A single tyrosine, on a loop beside a phenylalanine-bearing strand, marks this site on shikimate kinase from Anthocerotibacteraceae. Two neighbouring helices complete the surface, mixing glutamines with small and branched hydrophobic side chains.

Target sequence: MLKNSNVYLIGMMGAGKTAVGRLLARRLGYQFFDTDTVMKQATGQTITQLFAQGEASFRALETQVLQQLAPYPRLVVATGGGIVLARENWAQLHSGLVVWLDAPVDLLWQRVSPDIEARPLAQAGLEHFTQMFNQRVSLYRQADVIIDGAGSVEEVCIRTLQGIQERIEQDRPYIEEHLGR

Starting nanobody: DVQLVESGGGSVQAGGSLRLSCAASGKTSSIYIMGWFRQAPGKEREGVAAGYLASGTTYYADSVKGRFTVSLDNAENTVYLQMNSLKPEDTALYYCAASSSLLDIPGRWPNYDYWGQGTQVTVSS

Structure prediction before any mutation:
């Protein structure tokens, strides 16, 4: 049982965090947030416009959004692909359950290229996108649960639910099983 | 700090209209959401309408949907409440409020850091 812990979805752009996150929140009876959507609503600017003002200021706003979400219970939060880069974000992420939606870089690129104008870090092409993935993968591996993000939104959501359940059972205290009788 | 000044309250007959305004001054750079609350005698304060200053995204209590319109002027740090088809049940002290929260949580009103003094709206039958 999650005991009202938040679920943070991490992974590269194109991993399906928003679509899977919405369905996951519905299945859990949780509320859904997307950190990019929060930033857009609060500032009235697109992600491209925010990045144009400087990556450092974008990352600072992203950290503020995460900090304000974390005290609320029962959230599924889809995060930006770069949320893992700021060390201070990990204190907030680990207050809940961190789920990496993993997919091959070619599949991720295939999913982002039709909407490349909305994704400033993807605009530098496939080679740069692959370098970003490779630079981030070791950080994504720090997730509590790693889910194969290939397939339909429903298939990935079911895998995510199963992976969460398996992780909770794996972490159940040995002493409770041994002494709680 | 942030100061909120309401105006536009008054008395009107049922079916009438009023427009409230509220201007924020002071350290307004951290204010993302402005809105309106009301409190009738003997009742708890309730949210009426609110929105994001910069994006203009708005939300309303069910009791006022279709009758009230909130609008926001980011350049002036000002929120407006156009109240149409007023009913005696709308009689209340109306408060402007402002929030440093970045968040809009569905079904909940954000925590508000700053409050105006209130402006009276009275709707006679």
């Amino acid at each position: 049982m999650l005991k009202n812990s938040n679920v943070y979805l991490i992974g590269m752009m194109g991993a399906g965090k928003t679509a899977v996150g919405r369905l996951l929140a519905r299945r859990l009876g949780y509320q859904f947030f997307d950190t990019d959507t929060v930033m857009k609503q609060a500032t009235g600017q697109t992600i491209t416009q925010l990045f144009a003002q400087g990556e450092a200021s974008f990352r600072a706003l992203e950290t503020q959004v995460l900090q304000q979400l974390a005290p609320y219970p029962r959230l599924v939060v889809a995060t930006g692909g770069g949320i893992v880069l700021a060390r201070e974000n990990w204190a907030q992420l680990h207050s809940g359950l961190v789920v990496w939606l993993d997919a091959p870089v070619d599949l991720l690129w295939q999913r982002v290229s039709p909407d490349i104008e909305a994704r400033p870090l993807a605009q530098a092409g496939l080679e740069h996108f692959t370098q970003m993935f490779n630079q981030r993968v070791s950080l994504y591996r720090q997730a509590d649960v790693i889910i194969d993000g290939a397939g339909s939104v429903e298939e990935v959501c079911i895998r995510t639910l199963q992976g969460i359940q398996e992780r909770i059972e794996q972490d159940r205290p040995y002493i409770e099983e041994h002494l709680g009788r | 700090d942030v100061q909120l000044v309401e105006s536009g309250g008054g008395s009107v007959q049922a079916g009438g209209s009023l427009r409230l305004s509220c201007a924020a001054s002071g350290k307004t750079s951290s204010i993302y959401i402005m809105g309106w609350f009301r409190q009738a005698p003997g009742k708890e304060r309730e949210g009426v309408a609110a929105g994001y200053l910069a994006s203009g995204t708005t939300y309303y209590a069910d009791s006022v949907k279709g009758r009230f319109t909130v609008s926001l002027d980011n350049a002036e740090n000002t929120v407006y409440l156009q109240m149409n088809s007023l009913k005696p049940e709308d009689t209340a002290l109306y408060y402007c409020a402002a929030s440093s929260s970045l968040l809009d949580i569905p079904g909940r009103w954000p925590n508000y850091d700053y409050w105006g003094q209130g402006t009276q709206v009275t709707v006679s039958s």

All structures and outcomes here are computed, and none has been checked by experiment. Residues are numbered sequentially along each chain, not by an antibody scheme. Every change is in the nanobody, and each mutant is compared with the reference, the best design so far.

At the start, the nanobody's CDR1 and CDR2 loops meet the target's helix end at Gln41 to Thr43, while CDR3 runs from the helix carrying target Gln68 across to Tyr72, Phe33 and Gln31.

## Mutant 1

Tyr52 to Gly in CDR2, with Leu102 to Ile and Pro106 to Ala in CDR3, gives a far poorer predicted binder. No reliable pose emerges. Glycine removes the ring resting on target Gln41 and Ala42, isoleucine reshapes a side chain lying against Leu61, Gln64 and Val65, and alanine may loosen the backbone bonded to Gln31. Any could be responsible.

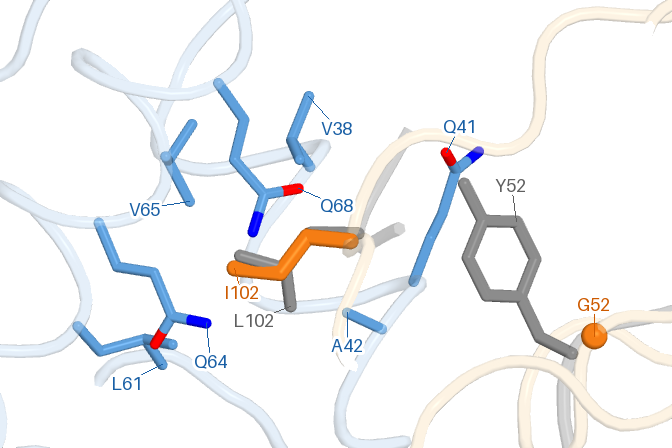
Leu102 to Ile and Tyr52 to Gly near target Gln41, Ala42, Leu61 and Gln68, with old side chains gray, new ones orange and target residues blue. Dashes in these pictures mark polar contacts in a single prediction; only those that persist from model to model count as bonds in the text.

## Mutant 2

With Tyr52 to Val and Leu103 to Pro in CDR3, predicted affinity is much lower, and the placement is uncertain. Valine has less reach than tyrosine, while proline restricts the backbone and probably cannot replace leucine against target Val38, Gln68 and Leu69.

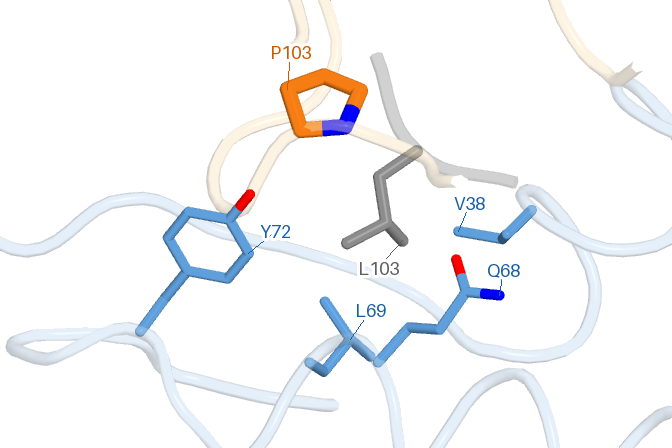
Leu103 to Pro, overlaid on the earlier pose, with target Val38, Gln68, Leu69 and Tyr72.

## Mutant 3

Tyr52 to Arg plus Leu103 to Ile is expected to make a stronger binder. Isoleucine trades target Val38 for Tyr72 while keeping Gln68 and Leu69, and the nanobody's Ser100 backbone gains a hydrogen bond to Gln68. Arg52 packs only on target Ala42, and Ser55 loses its hold on Gln41, so the benefit plausibly comes from CDR3. Both changes enter the reference.

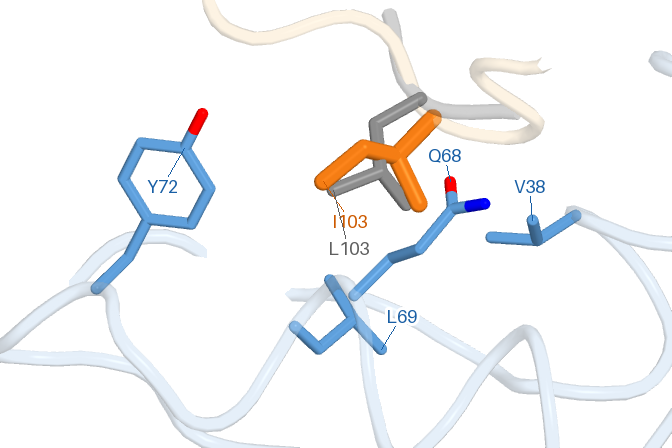
Leu103 to Ile among target Val38, Gln68, Leu69 and Tyr72.

## Mutant 4

Tyr32 to Arg in CDR1, together with Ile103 to Leu, lowers predicted affinity sharply. The mutant has no dependable pose. It gives up the ring on target Ala42 and the isoleucine that reached Tyr72, but their separate costs are unknown.

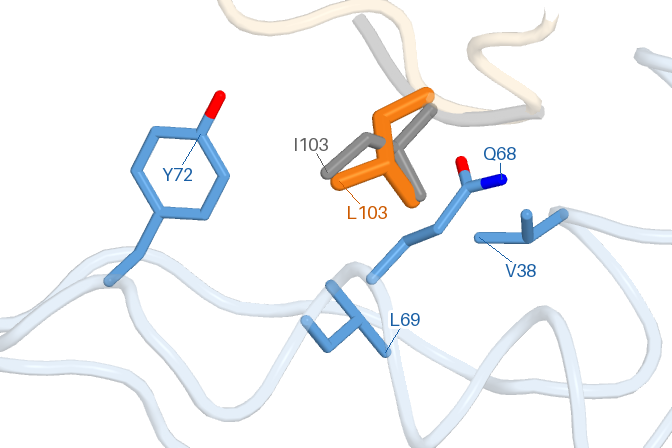
Ile103 to Leu beside target Val38, Gln68, Leu69 and Tyr72.

## Mutant 5

Ser55 to Gly in CDR2 and Ser100 to Ala in CDR3 yield a better predicted binder. Ser55 was only grazing target Gln41, and glycine makes no lasting contact. Alanine keeps the bond to target Gln68, which uses the backbone and needs no hydroxyl. The contacts do not explain the gain. Both changes are carried forward.

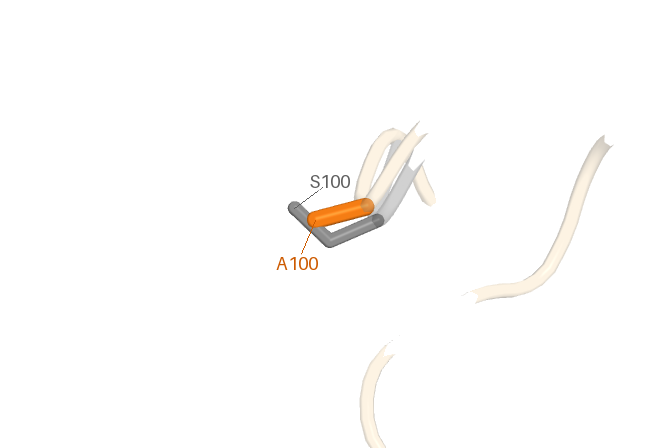
Ser100 to Ala, with no target residue near enough to draw.

## Mutant 6

Combining Ala100 to Gln, Leu102 to Val and Ile103 to Pro is expected to give a much weaker binder. No convincing complex forms. Valine shortens the side chain spanning both target helices, and proline replaces the one on Leu69 and Tyr72, probably disrupting CDR3's hydrophobic face.

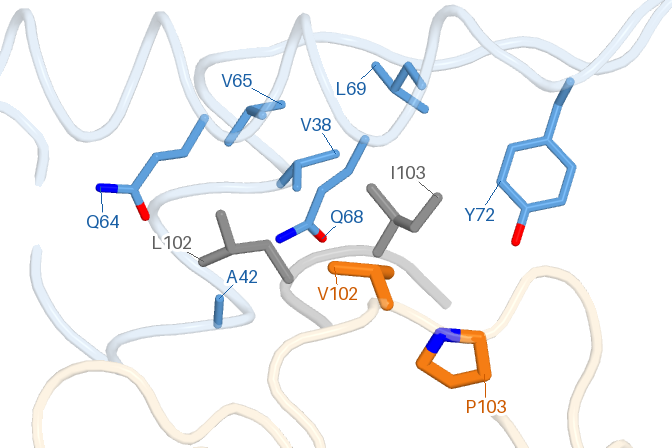
Leu102 to Val and Ile103 to Pro, overlaid on the earlier pose, near target Val65, Gln68, Leu69 and Tyr72.

## Mutant 7

Predicted affinity is lower for Arg52 to Tyr with Ala100 to Leu. Tyrosine packs on target Gln41 and Ala42, which arginine now only brushes. However, position 100 loses its backbone bond to target Gln68, and although the nanobody's Ser101 bonds there instead, Ile103 leaves Tyr72. The bulky leucine may displace CDR3.

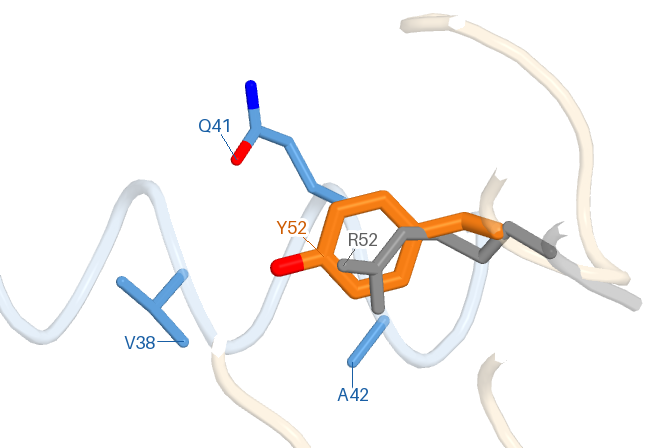
Arg52 to Tyr near target Val38, Gln41 and Ala42.

## Mutant 8

Arg52 to Tyr and Ala100 to Leu, now with Ala54 to Ser in CDR2, again make a poorer predicted binder. Serine stays on target Thr43 and adds a hydrogen bond to the Gln41 backbone. That does not rescue the pair: the backbone bond from position 100 is still missing, and Ile103 touches target Phe33 in place of Tyr72.

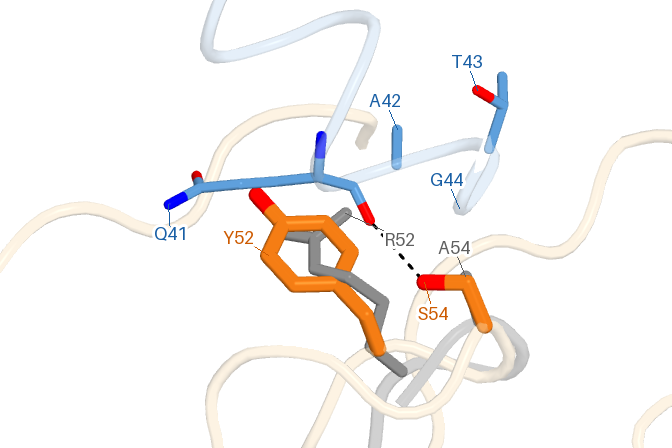
Ala54 to Ser and Arg52 to Tyr along target Gln41 to Gly44.

## Mutant 9

Arg52 to Gln, paired with Ser101 to Glu in CDR3, produces a far poorer predicted binder. Glutamine skims target Gln41 and Ala42 as arginine did, glutamate packs on Gln68, and Ala100 gains a backbone bond to Gln64. These contacts leave the drop unexplained, though a carboxylate may be costly to shield from water here.

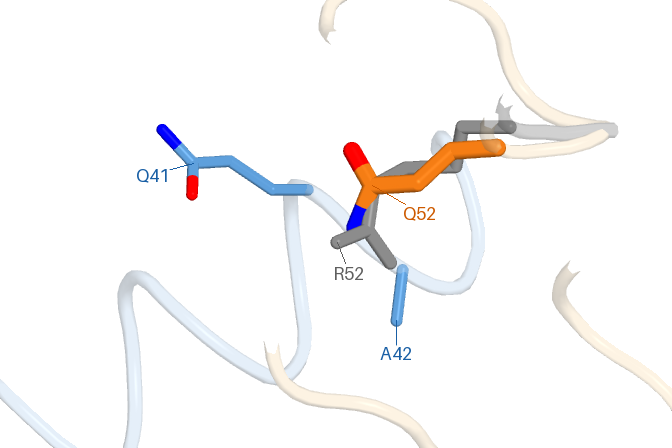
Arg52 to Gln beside target Gln41 and Ala42.

## Mutant 10

After Arg52 to Gln and Ile105 to Asp in CDR3, the nanobody is expected to be a far weaker binder. Its pose is unresolved. Ile105 lay against the rings of target Phe33 and Tyr72, a poor setting for a charge, but Gln52 also appeared in the previous mutant and may share the blame.

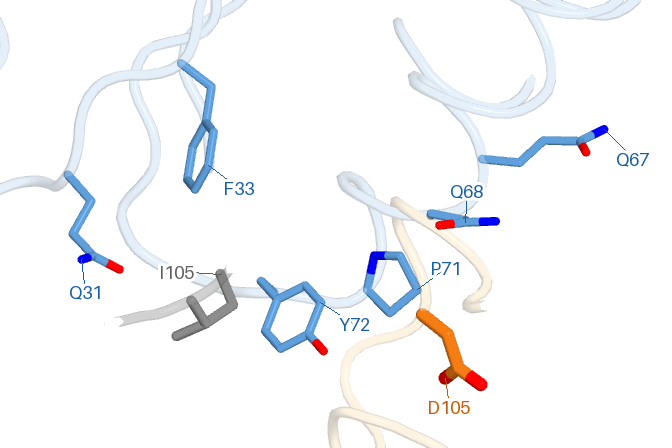
Ile105 to Asp, overlaid on the earlier pose, near target Gln31, Phe33 and Tyr72.

## Mutant 11

Tyr32 to Arg, Arg52 to Tyr and Gly55 to Ser together give a far better predicted binder. Tyr52 packs on target Gln41 and Ala42, Ser55 bonds to the Gln41 backbone, and the nanobody's Thr57 joins them against Gln41. In CDR3, Ser101 bonds to target Gln68 and the Pro106 backbone to Gln31, while Ala100 loses its bond and Leu102 leaves Ala42.

Arg32 hardly reaches target Ala42, so its role is unclear. The likely benefit is recovering the CDR2 grip while keeping Ile103 on Tyr72, though no change is isolated. All three enter the reference.

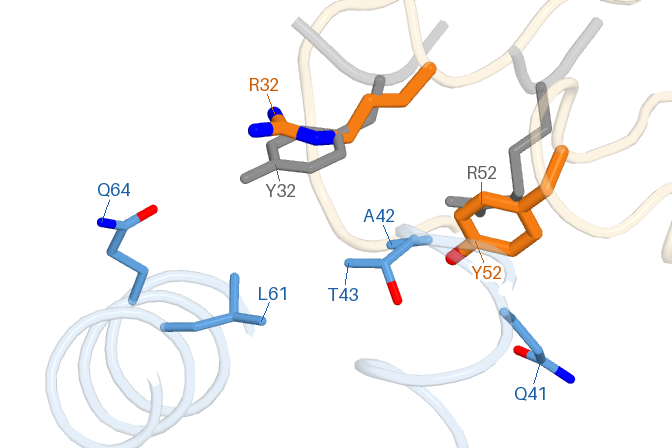
Arg52 to Tyr and Tyr32 to Arg near target Gln41, Ala42, Thr43, Leu61 and Gln64.

## Mutant 12

Tyr52 to Phe, Ala54 to Ser and Leu102 to Pro leave predicted affinity far lower, with no trustworthy pose. Proline is the most drastic change: it removes the leucine on target Leu61, Gln64 and Val65 and has no amide hydrogen, which may cost the backbone bond to Gln68.

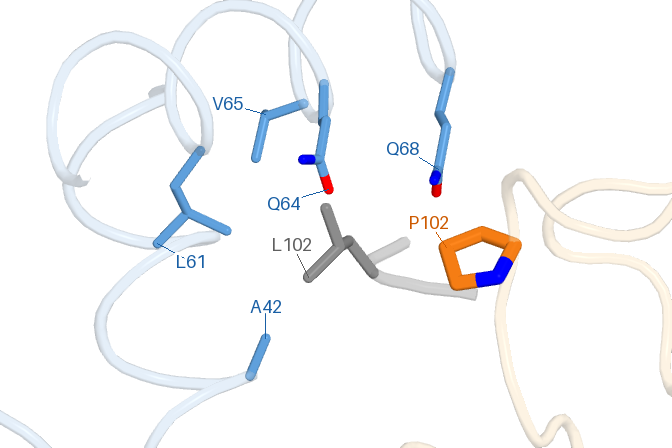
Leu102 to Pro, overlaid on the earlier pose, with target Leu61, Gln64, Val65 and Gln68.

## Mutant 13

Ile103 to Met with Arg108 to Lys, both in CDR3, is a much poorer predicted binder. Methionine reaches target Val38 and Val65 but leaves Tyr72, as does the nanobody's Pro110. Arginine's branched guanidinium group bonded to target Gln31 and the backbones of Pro73 and Arg74. Lysine loses those bonds yet remains near Arg74, probably keeping the repulsion without the compensation.

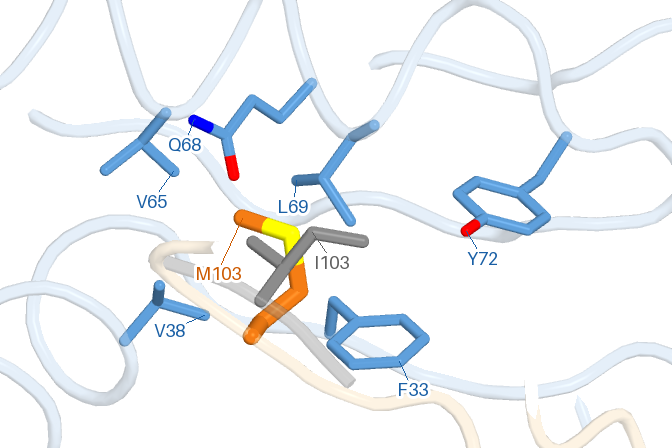
Ile103 to Met among target Val38, Val65, Gln68, Leu69 and Tyr72.

## Mutant 14

A much weaker binder is expected from Tyr52 to Phe and Ala54 to Tyr. Both keep their target partners, and Arg32 even gains a bond to the target's Ala42 backbone, but Pro110 comes off Tyr72. The contacts explain little; the missing hydroxyl or the added bulk beside target Thr43 could matter.

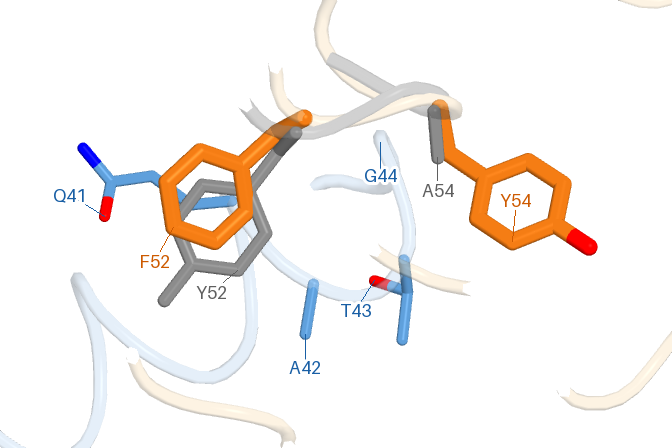
Ala54 to Tyr and Tyr52 to Phe along target Gln41 to Gly44.

## Mutant 15

With Ala54 to Ser and Ser55 to Asn, predicted affinity falls steeply. The nanobody cannot be placed reliably. Ser54 was compatible with a pose in mutant 8, so suspicion leans toward asparagine, which replaces the small hydroxyl bonded to the target's Gln41 backbone.

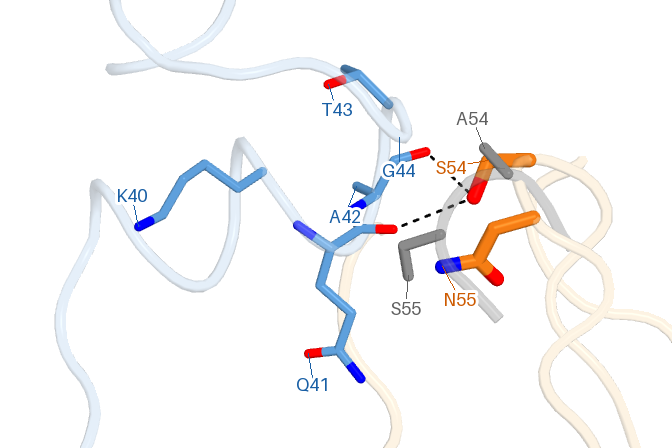
Ala54 to Ser and Ser55 to Asn along target Lys40 to Gly44.

## Mutant 16

Arg32 to Asn, Ala100 to Ser and Ile103 to Leu make a poorer predicted binder. Positions 32 and 100 remain peripheral. Leucine swaps target Tyr72 for Val38, reversing the shift in mutant 3, while Ser101 loses its bond to Gln68 and Leu102 exchanges Val65 for Ala42. This suggests that isoleucine seats CDR3 better.

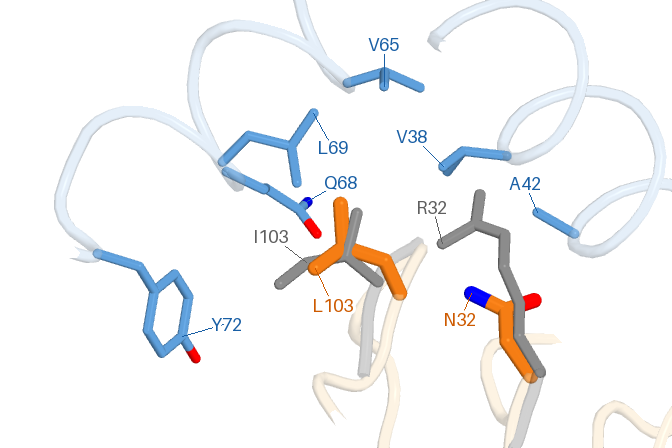
Ile103 to Leu and Arg32 to Asn near target Val38, Ala42, Gln68, Leu69 and Tyr72.

## Mutant 17

For Arg32 to Thr and Ser55 to Asn, predicted affinity is much lower. Threonine, like arginine, scarcely meets target Ala42. Asparagine still packs on Gln41 but loses the hydrogen bond to its backbone. With mutant 15, this suggests that the longer amide fits this helix end poorly.

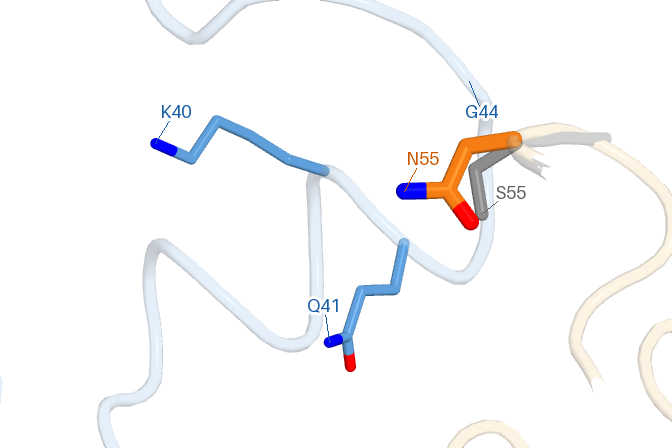
Ser55 to Asn beside target Lys40, Gln41 and Gly44.

## Mutant 18

Tyr52 to Leu with Arg108 to Asp is expected to be a far weaker binder, and no clear pose is found. Aspartate might seem suited to target Arg74, but it is short and cannot donate arginine's hydrogen bonds. The ring on target Gln41 and Ala42 is also gone, so the cause may be shared.

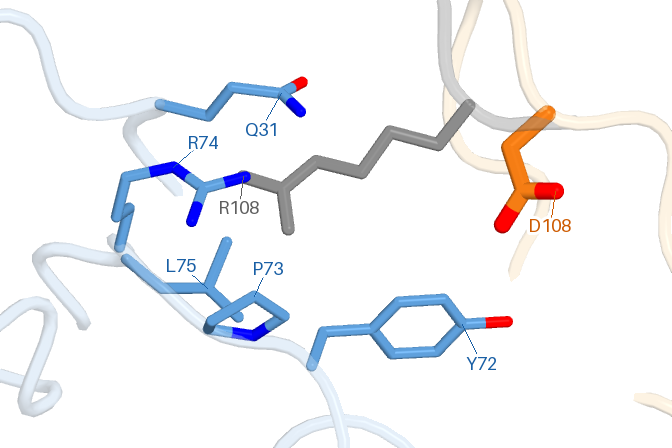
Arg108 to Asp near target Gln31, Tyr72, Pro73 and Arg74.

## What the predictions favor

Mutant 11 is the best design overall, a far better predicted binder than the start, with a confidently modelled interface. Its net changes are Tyr32 to Arg, Ser100 to Ala and Leu103 to Ile.

Final nanobody: DVQLVESGGGSVQAGGSLRLSCAASGKTSSIRIMGWFRQAPGKEREGVAAGYLASGTTYYADSVKGRFTVSLDNAENTVYLQMNSLKPEDTALYYCAASASLIDIPGRWPNYDYWGQGTQVTVSS

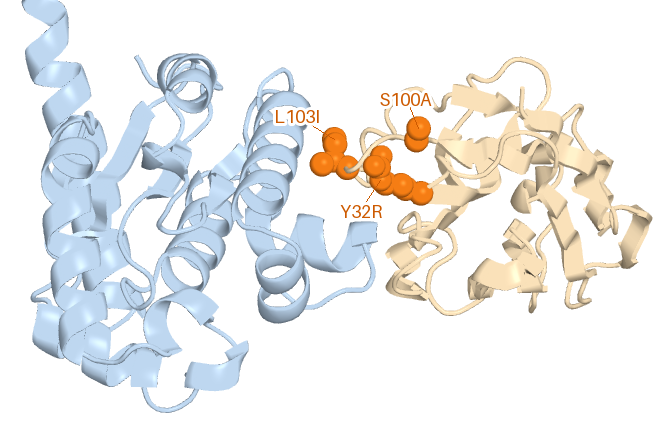
The final complex, with the target pale blue, the nanobody pale orange and side chains that differ from the start as orange spheres.

In CDR3, the predictions favor hydrophobic side chains of particular shapes: Leu102 against target Leu61, Gln64 and Val65, Ile103 on Leu69 and Tyr72, and Ile105 on Phe33 and Tyr72, with Pro110 also meeting that tyrosine. Hydrogen bonds surround this core. Ser101 and the Leu102 backbone hold target Gln68, the Pro106 backbone holds Gln31, and Arg108 reaches Gln31 and the Pro73 and Arg74 backbones despite the nearby positive charge.

In CDR2, they favor Tyr52 over target Gln41 and Ala42, a small Ala54 at Thr43, and Ser55 bonded to the Gln41 backbone, supported by Thr57. Position 100 does best small, and position 32 makes little direct contact.

They disfavor proline at 102 or 103, acidic residues at 101, 105 or 108, lysine at 108, asparagine at 55, bulk at 54 or 100, and shifts that pull CDR3 off target Tyr72. Every mutant combines changes, so these single-position preferences remain inferences.